A minibinder for a Sphingomonas nuclear transport factor 2 family protein

How can a binder cover greasy side chains while satisfying the charged and polar ones between them? This site on a Sphingomonas nuclear transport factor 2 family protein poses that problem across a helix, a neighbouring loop and a strand. All structures here, and all verdicts on whether binding rises, falls or holds, are computed rather than measured.

Target: MSDAPTTADRLLYAYEQWHETKGQSAHLFLELLADDVRLRSVLNPPELHPLADARIGIERARDYLTSLTIAMELIDHPTHQLIVDGDTIVWVGSCRWRDRKTGREIATPKVDIWHFKGGKCVSLMEMYDTLGFARLNGLV

Starting binder, 70 residues: ELVRKSFDLEEVIRSDGILRVSLAGAEAEVRAERDELGRPTVRVLETSDPDVHFATYTNPGRLVVLAHER

Predicted complex (target, then binder):
Amino acid sequence: MSDAPTTADRLLYAYEQWHETKGQSAHLFLELLADDVRLRSVLNPPELHPLADARIGIERARDYLTSLTIAMELIDHPTHQLIVDGDTIVWVGSCRWRDRKTGREIATPKVDIWHFKGGKCVSLMEMYDTLGFARLNGLV
Amino acid sequence: ELVRKSFDLEEVIRSDGILRVSLAGAEAEVRAERDELGRPTVRVLETSDPDVHFATYTNPGRLVVLAHER
Repeated sequence: MSDAPTTADRLLYAYEQWHETKGQSAHLFLELLADDVRLRSVLNPPELHPLADARIGIERARDYLTSLTIAMELIDHPTHQLIVDGDTIVWVGSCRWRDRKTGREIATPKVDIWHFKGGKCVSLMEMYDTLGFARLNGLV
Repeated sequence: ELVRKSFDLEEVIRSDGILRVSLAGAEAEVRAERDELGRPTVRVLETSDPDVHFATYTNPGRLVVLAHER
């Protein structure tokens, strides 16, 4: 039975390409985002790091991904599990990044919670080790 | 180009836990089993073409296999 790729298929593909291309495939994530998407993370308060700011709208999301890959080198971003429950998709995995300026690395488990509406993501919450990130940036 | 096939997860687990699938002009061997807590675990064991990438996930009752050319 031949079916068109589902939203979950496209999301897993985006993560697999992100890992495989070492962060050179941001367009695959961007095409899944609604124009009014809200991107957030557990890194808080926002003044601790520019990447902590919530991103509202697809242009802000593009700016986030661009800034991330300019500042950081992706070493790996493997998928461990994809949990699909209707319009809610949870990606479970890990990532390792190297700060391009300092050479310091962070490795952390990661959970991304995606909420879709009409095949486009309206909300994404990224969860990871904030202590490791704060130490990477000399905040503690 | 991303292509997919979907399979009955329980049938795969019952039939030795090994699924052989052809997608995107390549073949893959996929293992599916349940761990001690009853959770499905799936991994791609071997593929016939290094230019074709395979990935998997499960839904209740289903095993999905994805493939695309690198």

The target's helical residues mix acids (D9, E16, E20) with L12, Y13 and Q17, and its strand adds hydrophobic L82 and V84. Swaps are always in the binder, and each round is compared with the running best, initially the starting design.

Round 1. Is Y57->I a gain-of-affinity swap? Prediction: No, affinity falls sharply. On the binder's fifth strand, Y57 lies against target A8, D9, L12, L82 and V84 and hydrogen-bonds to D9. The variant cannot be placed reliably on the target. Isoleucine is greasy too, but probably lacks the reach and cannot make that bond.

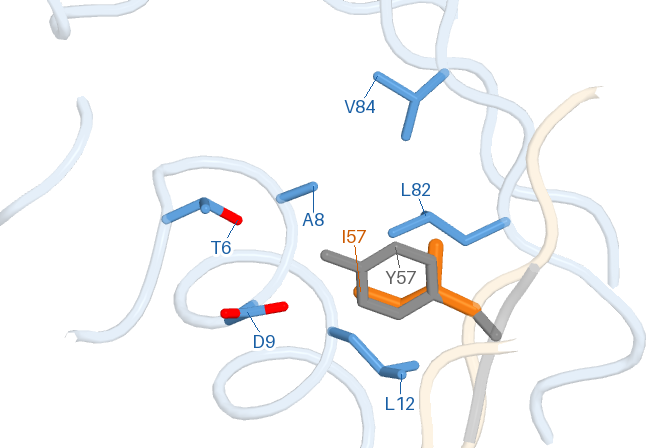
Y57->I near target D9, L12, L82 and V84, with the old side chain gray, the new one orange and the target's residues blue. These views use one predicted model apiece and draw its polar contacts as dashes; the text follows the consensus of the predictions, so the two can differ.

Round 2. If A55->G + L66->F were made, would the binder be stronger or weaker? Prediction: Much weaker. A55 touches target L12 and E16, while L66, on the sixth strand, touches D9 and L12. No dependable binding geometry emerges. Glycine may loosen its strand and phenylalanine may crowd L12, but their effects cannot be separated.

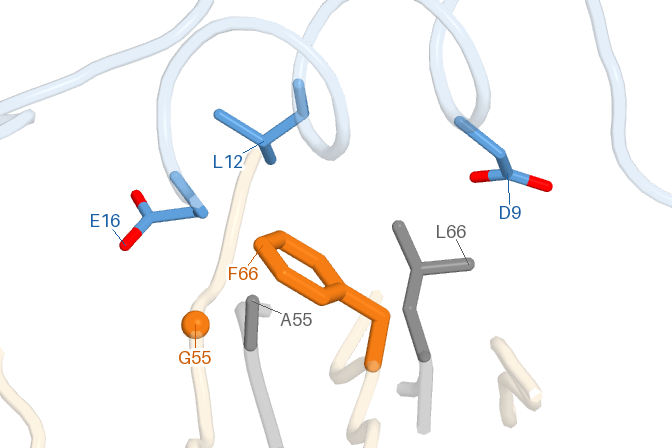
A55->G + L66->F with target D9, L12 and E16.

Round 3. Is the binder worse than the running best after Y57->M? Prediction: Yes, far worse, and its placement is uncertain. Methionine is longer and more flexible than isoleucine, yet both lack tyrosine's flat ring and hydroxyl, suggesting that hydrophobicity alone is insufficient here.

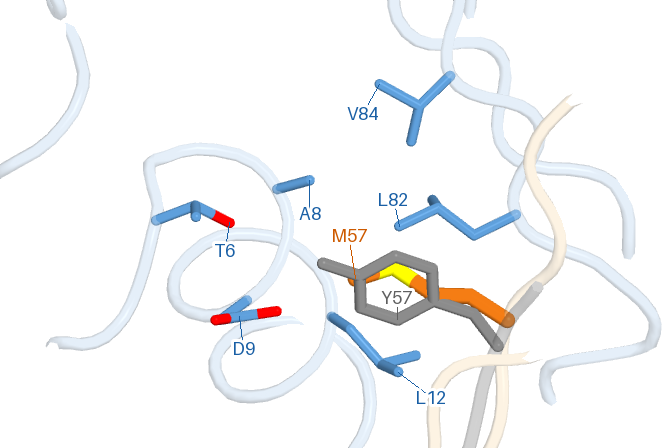
Y57->M with target D9, L12, L82 and V84.

Round 4. Weaker or stronger: the binder with R4->Q? Prediction: Much weaker. R4, on the first strand, rests against target D3 and forms a salt bridge with D9. The variant finds no convincing position, plausibly because neutral glutamine cannot offset these acids.

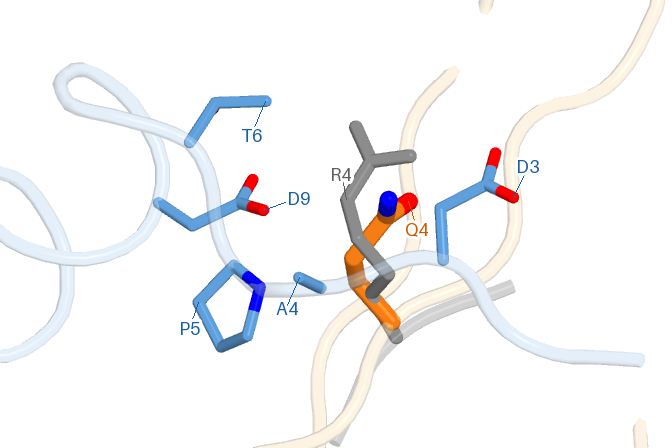
R4->Q with target D3, T6 and D9.

Round 5. Does A55->G + R70->G gain affinity? Prediction: No, it loses affinity. The pair removes the methyl group facing target L12 and E16, along with terminal R70's salt bridge to E20. Either loss could matter, and the modelled complex is too uncertain to say which.

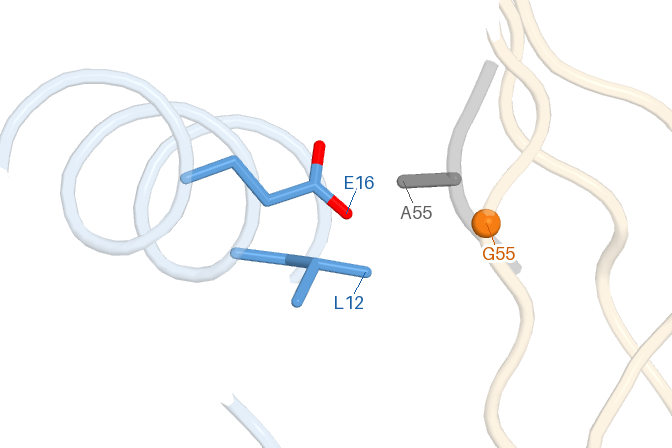
A55->G with target L12 and E16.

Round 6. If L2->M were made, would you call the result stronger or weaker? Prediction: Much weaker. L2, in the binder's opening loop, nestles against target P5, D9 and Y13. The variant has no trustworthy docked arrangement; perhaps branched leucine fits between the two rings better than a flexible chain does.

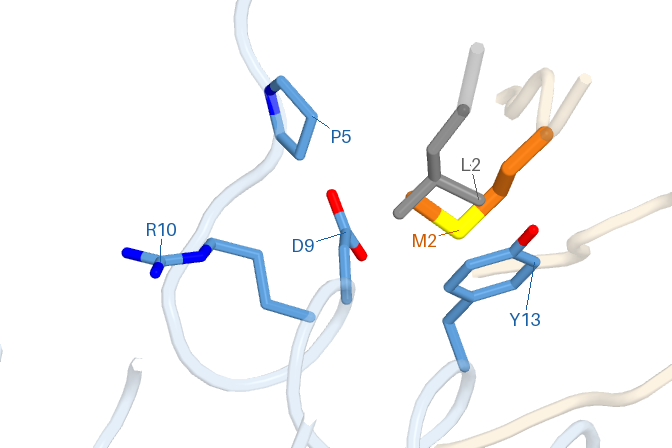
L2->M with target P5, D9 and Y13.

Round 7. Does R4->S + H68->T make a worse binder than the running best? Prediction: Yes, it binds worse. Besides R4's salt bridge, this gives up the sixth-strand H68 ring, which touches target Y13 and hydrogen-bonds to Q17. Both replacements may be too short. With the binder's position in doubt, nothing explains why the drop is milder than with R4->Q alone.

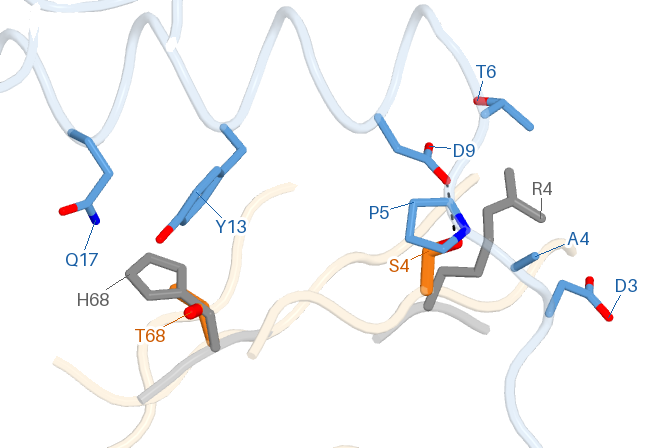
R4->S + H68->T with target D9, Y13 and Q17.

Round 8. Weaker or stronger: the binder with R70->L? Prediction: Weaker. The salt bridge to target E20 disappears, and leucine only grazes Q17. A greasy side chain seems poorly suited to this polar edge.

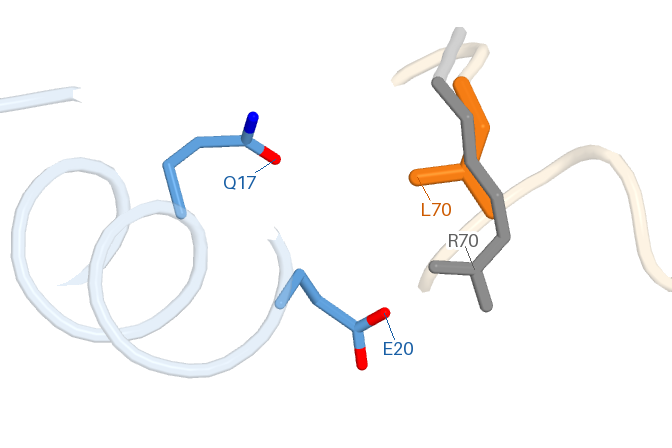
R70->L with target Q17 and E20.

Round 9. Is L66->M a gain-of-affinity swap? Prediction: No, affinity drops steeply. Leucine's fit against target D9 and L12 gives way to an unresolved binding mode. In this design, the position may depend on leucine's compact shape.

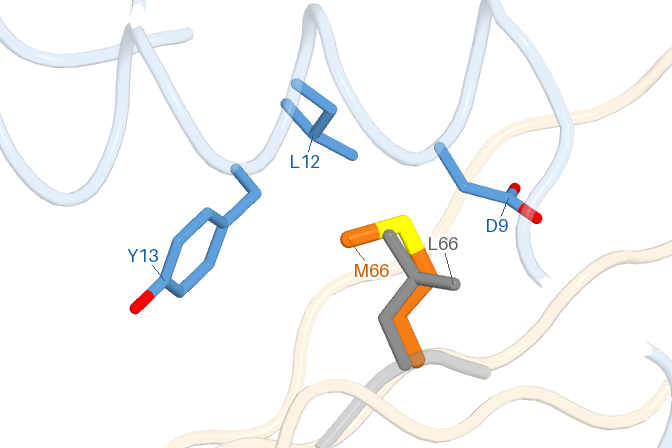
L66->M with target D9, L12 and Y13.

Round 10. With L19->V + T58->N, would the binder be stronger or weaker? Prediction: Much stronger, and this becomes the running best. Position 19, on the second strand, makes no lasting target contact with either side chain, and position 58 only brushes target L82 before and after. Binder N59 newly meets target V84. A subtle adjustment of the sheet is possible, but the contacts do not explain so large a gain, and neither swap can be credited alone.

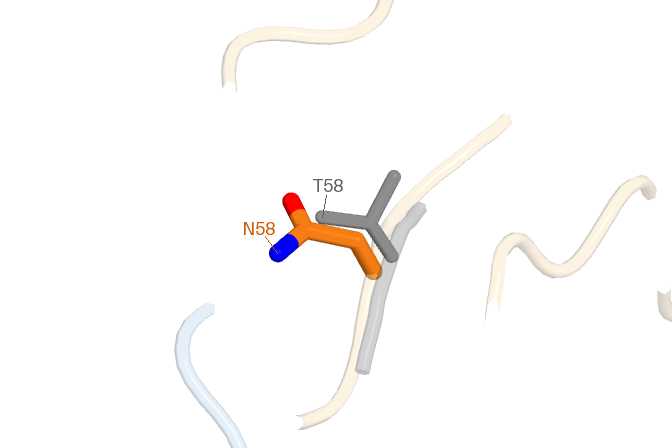
T58->N, with no target residue close enough to draw.

Round 11. Is the binder worse after D51->S? Prediction: No, it binds about the same, so the swap is not kept. Neither side chain at this loop position steadily engages the target, which probably explains why the charge matters little.

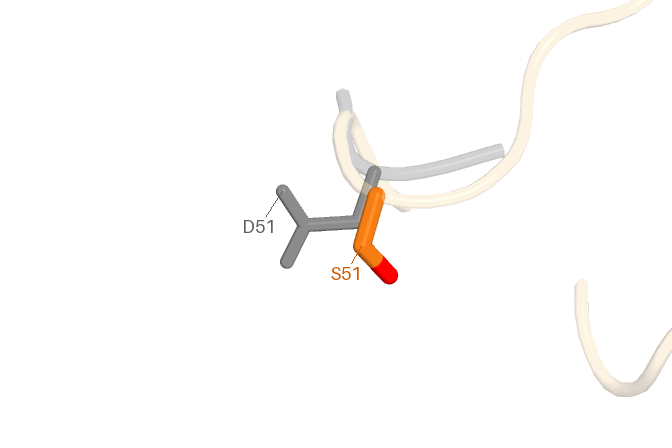
D51->S, with no target residue near enough to show.

Round 12. Weaker or stronger: the binder with T56->V + L66->M? Prediction: Neither, and the running best stands. Position 56 still skims target L12, while M66 keeps D9 and L12 and adds Y13. Binder Y57 gains a hydrogen bond to D9's backbone, and P60 replaces N59 against target V84. Methionine is thus tolerated here, unlike in round 9, perhaps owing to T56->V or to the swaps carried from round 10.

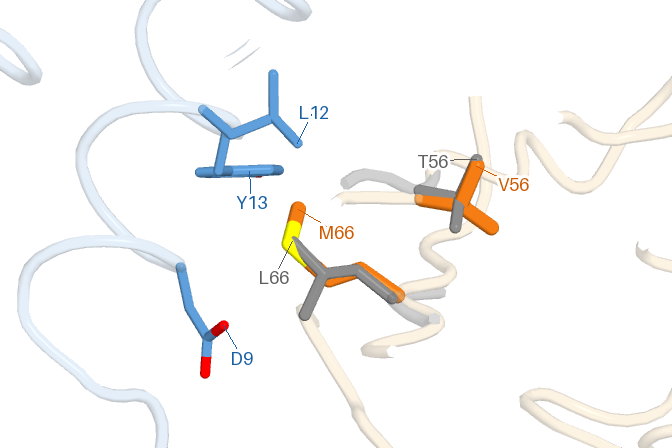
T56->V + L66->M with target D9, L12 and Y13.

Round 13. Does E1->W + R4->K gain affinity? Prediction: No, it loses a great deal. Like glutamate, tryptophan at the binder's tip hardly reaches target Y13, and lysine keeps the D3 contact and the D9 salt bridge. The contacts therefore leave the loss unexplained. Lysine may be a poor substitute for arginine's broad guanidinium group, or tryptophan may be responsible.

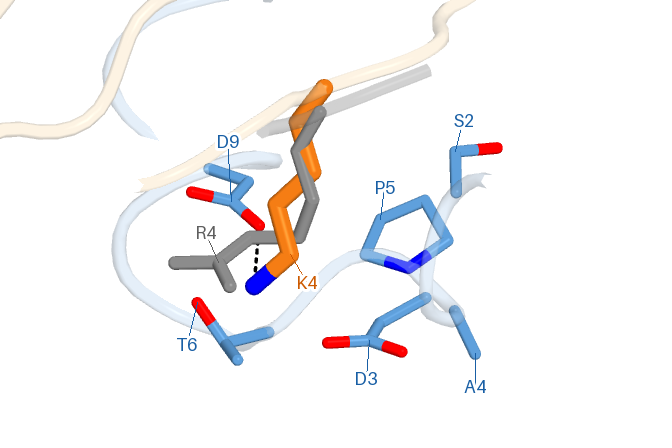
R4->K with target D3, T6 and D9.

Round 14. If H68->W were made, would the result be stronger or weaker? Prediction: Stronger, and the swap joins the running best. Tryptophan preserves the contact with target Y13 and the hydrogen bond to Q17, and also reaches E16. Its larger ring likely covers more helix while still offering an NH donor.

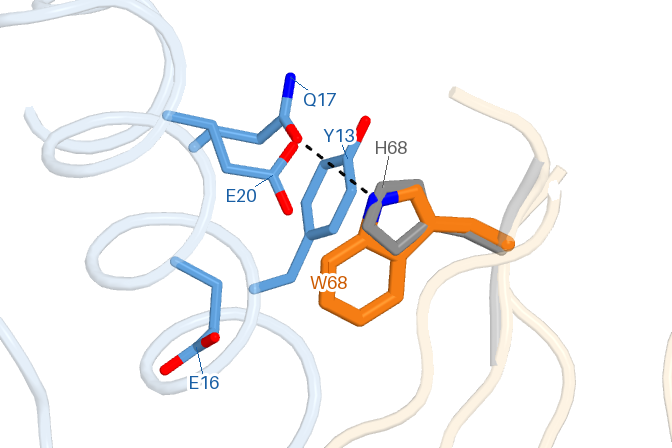
H68->W with target Y13, E16 and Q17.

Round 15. Is the binder worse than the running best after N58->Q? Prediction: No, it is comparable, and N58 stays. Both amides sit at the fringe of target L82 and V84, so the extra length apparently adds nothing.

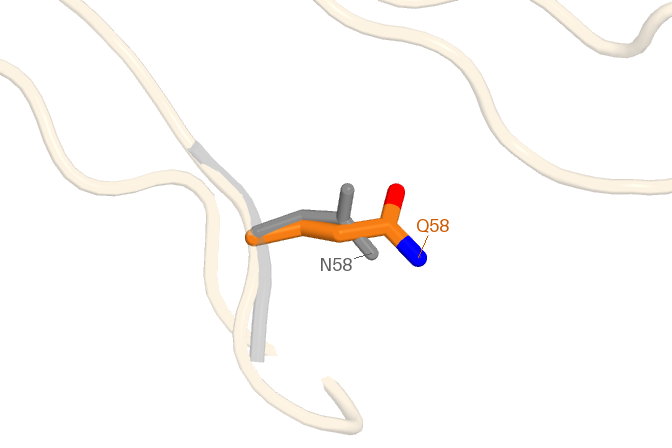
N58->Q, with no target residue within drawing range.

Round 16. Weaker or stronger: the binder with D16->G? Prediction: Stronger, and the swap is kept. This binder loop position has no persistent target contact before or after, though binder P60 now meets target V84. Glycine might ease a turn, or shedding an acid might reduce repulsion from this acidic site; the contacts do not settle it.

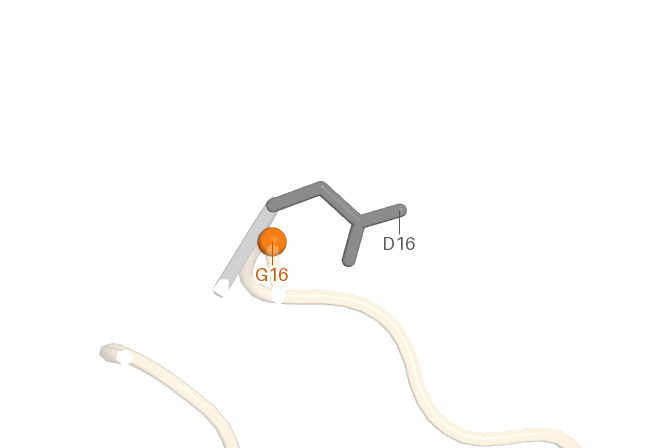
D16->G, with no target residue close enough to appear.

The overall best carries D16->G + L19->V + T58->N + H68->W. It is predicted to bind far better than the start, with a confidently modelled interface.

Final binder: ELVRKSFDLEEVIRSGGIVRVSLAGAEAEVRAERDELGRPTVRVLETSDPDVHFATYNNPGRLVVLAWER

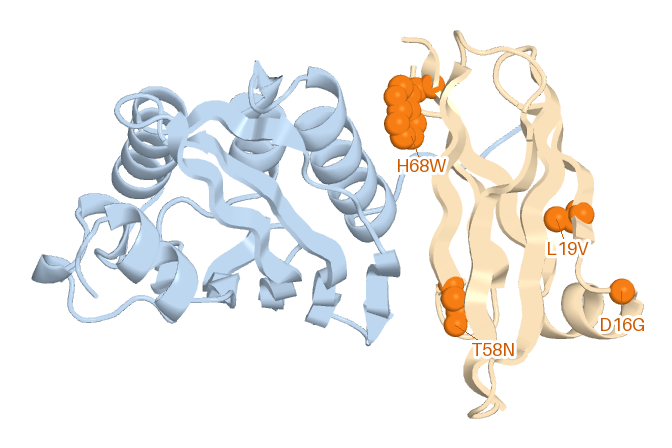
The whole final complex, with the target pale blue, the binder pale orange and side chains that differ from the start as orange spheres.

For this target, the predictions favor a tyrosine at binder position 57, spanning target L12, L82 and V84 while hydrogen-bonding to T6 and D9. They favor arginine at 4 to pair with target D9, leucine at 2 against P5 and Y13, and a large aromatic donor at 68 to cover Y13 and E16 and bond to Q17. Binder A55 and L66 complete the cover over target L12, although methionine at 66 is tolerated in one setting. Away from the main contacts, they favor glycine at 16 and V19 together with N58.

The predictions argue against aliphatic replacements at 57, methionine at 2 and a neutral residue at 4. Glycine at 55 and lysine at 4 are suspect, but appear only in paired swaps. Arginine is preferred to leucine at 70, even though its salt bridge to target E20 is not among the final modelled contacts.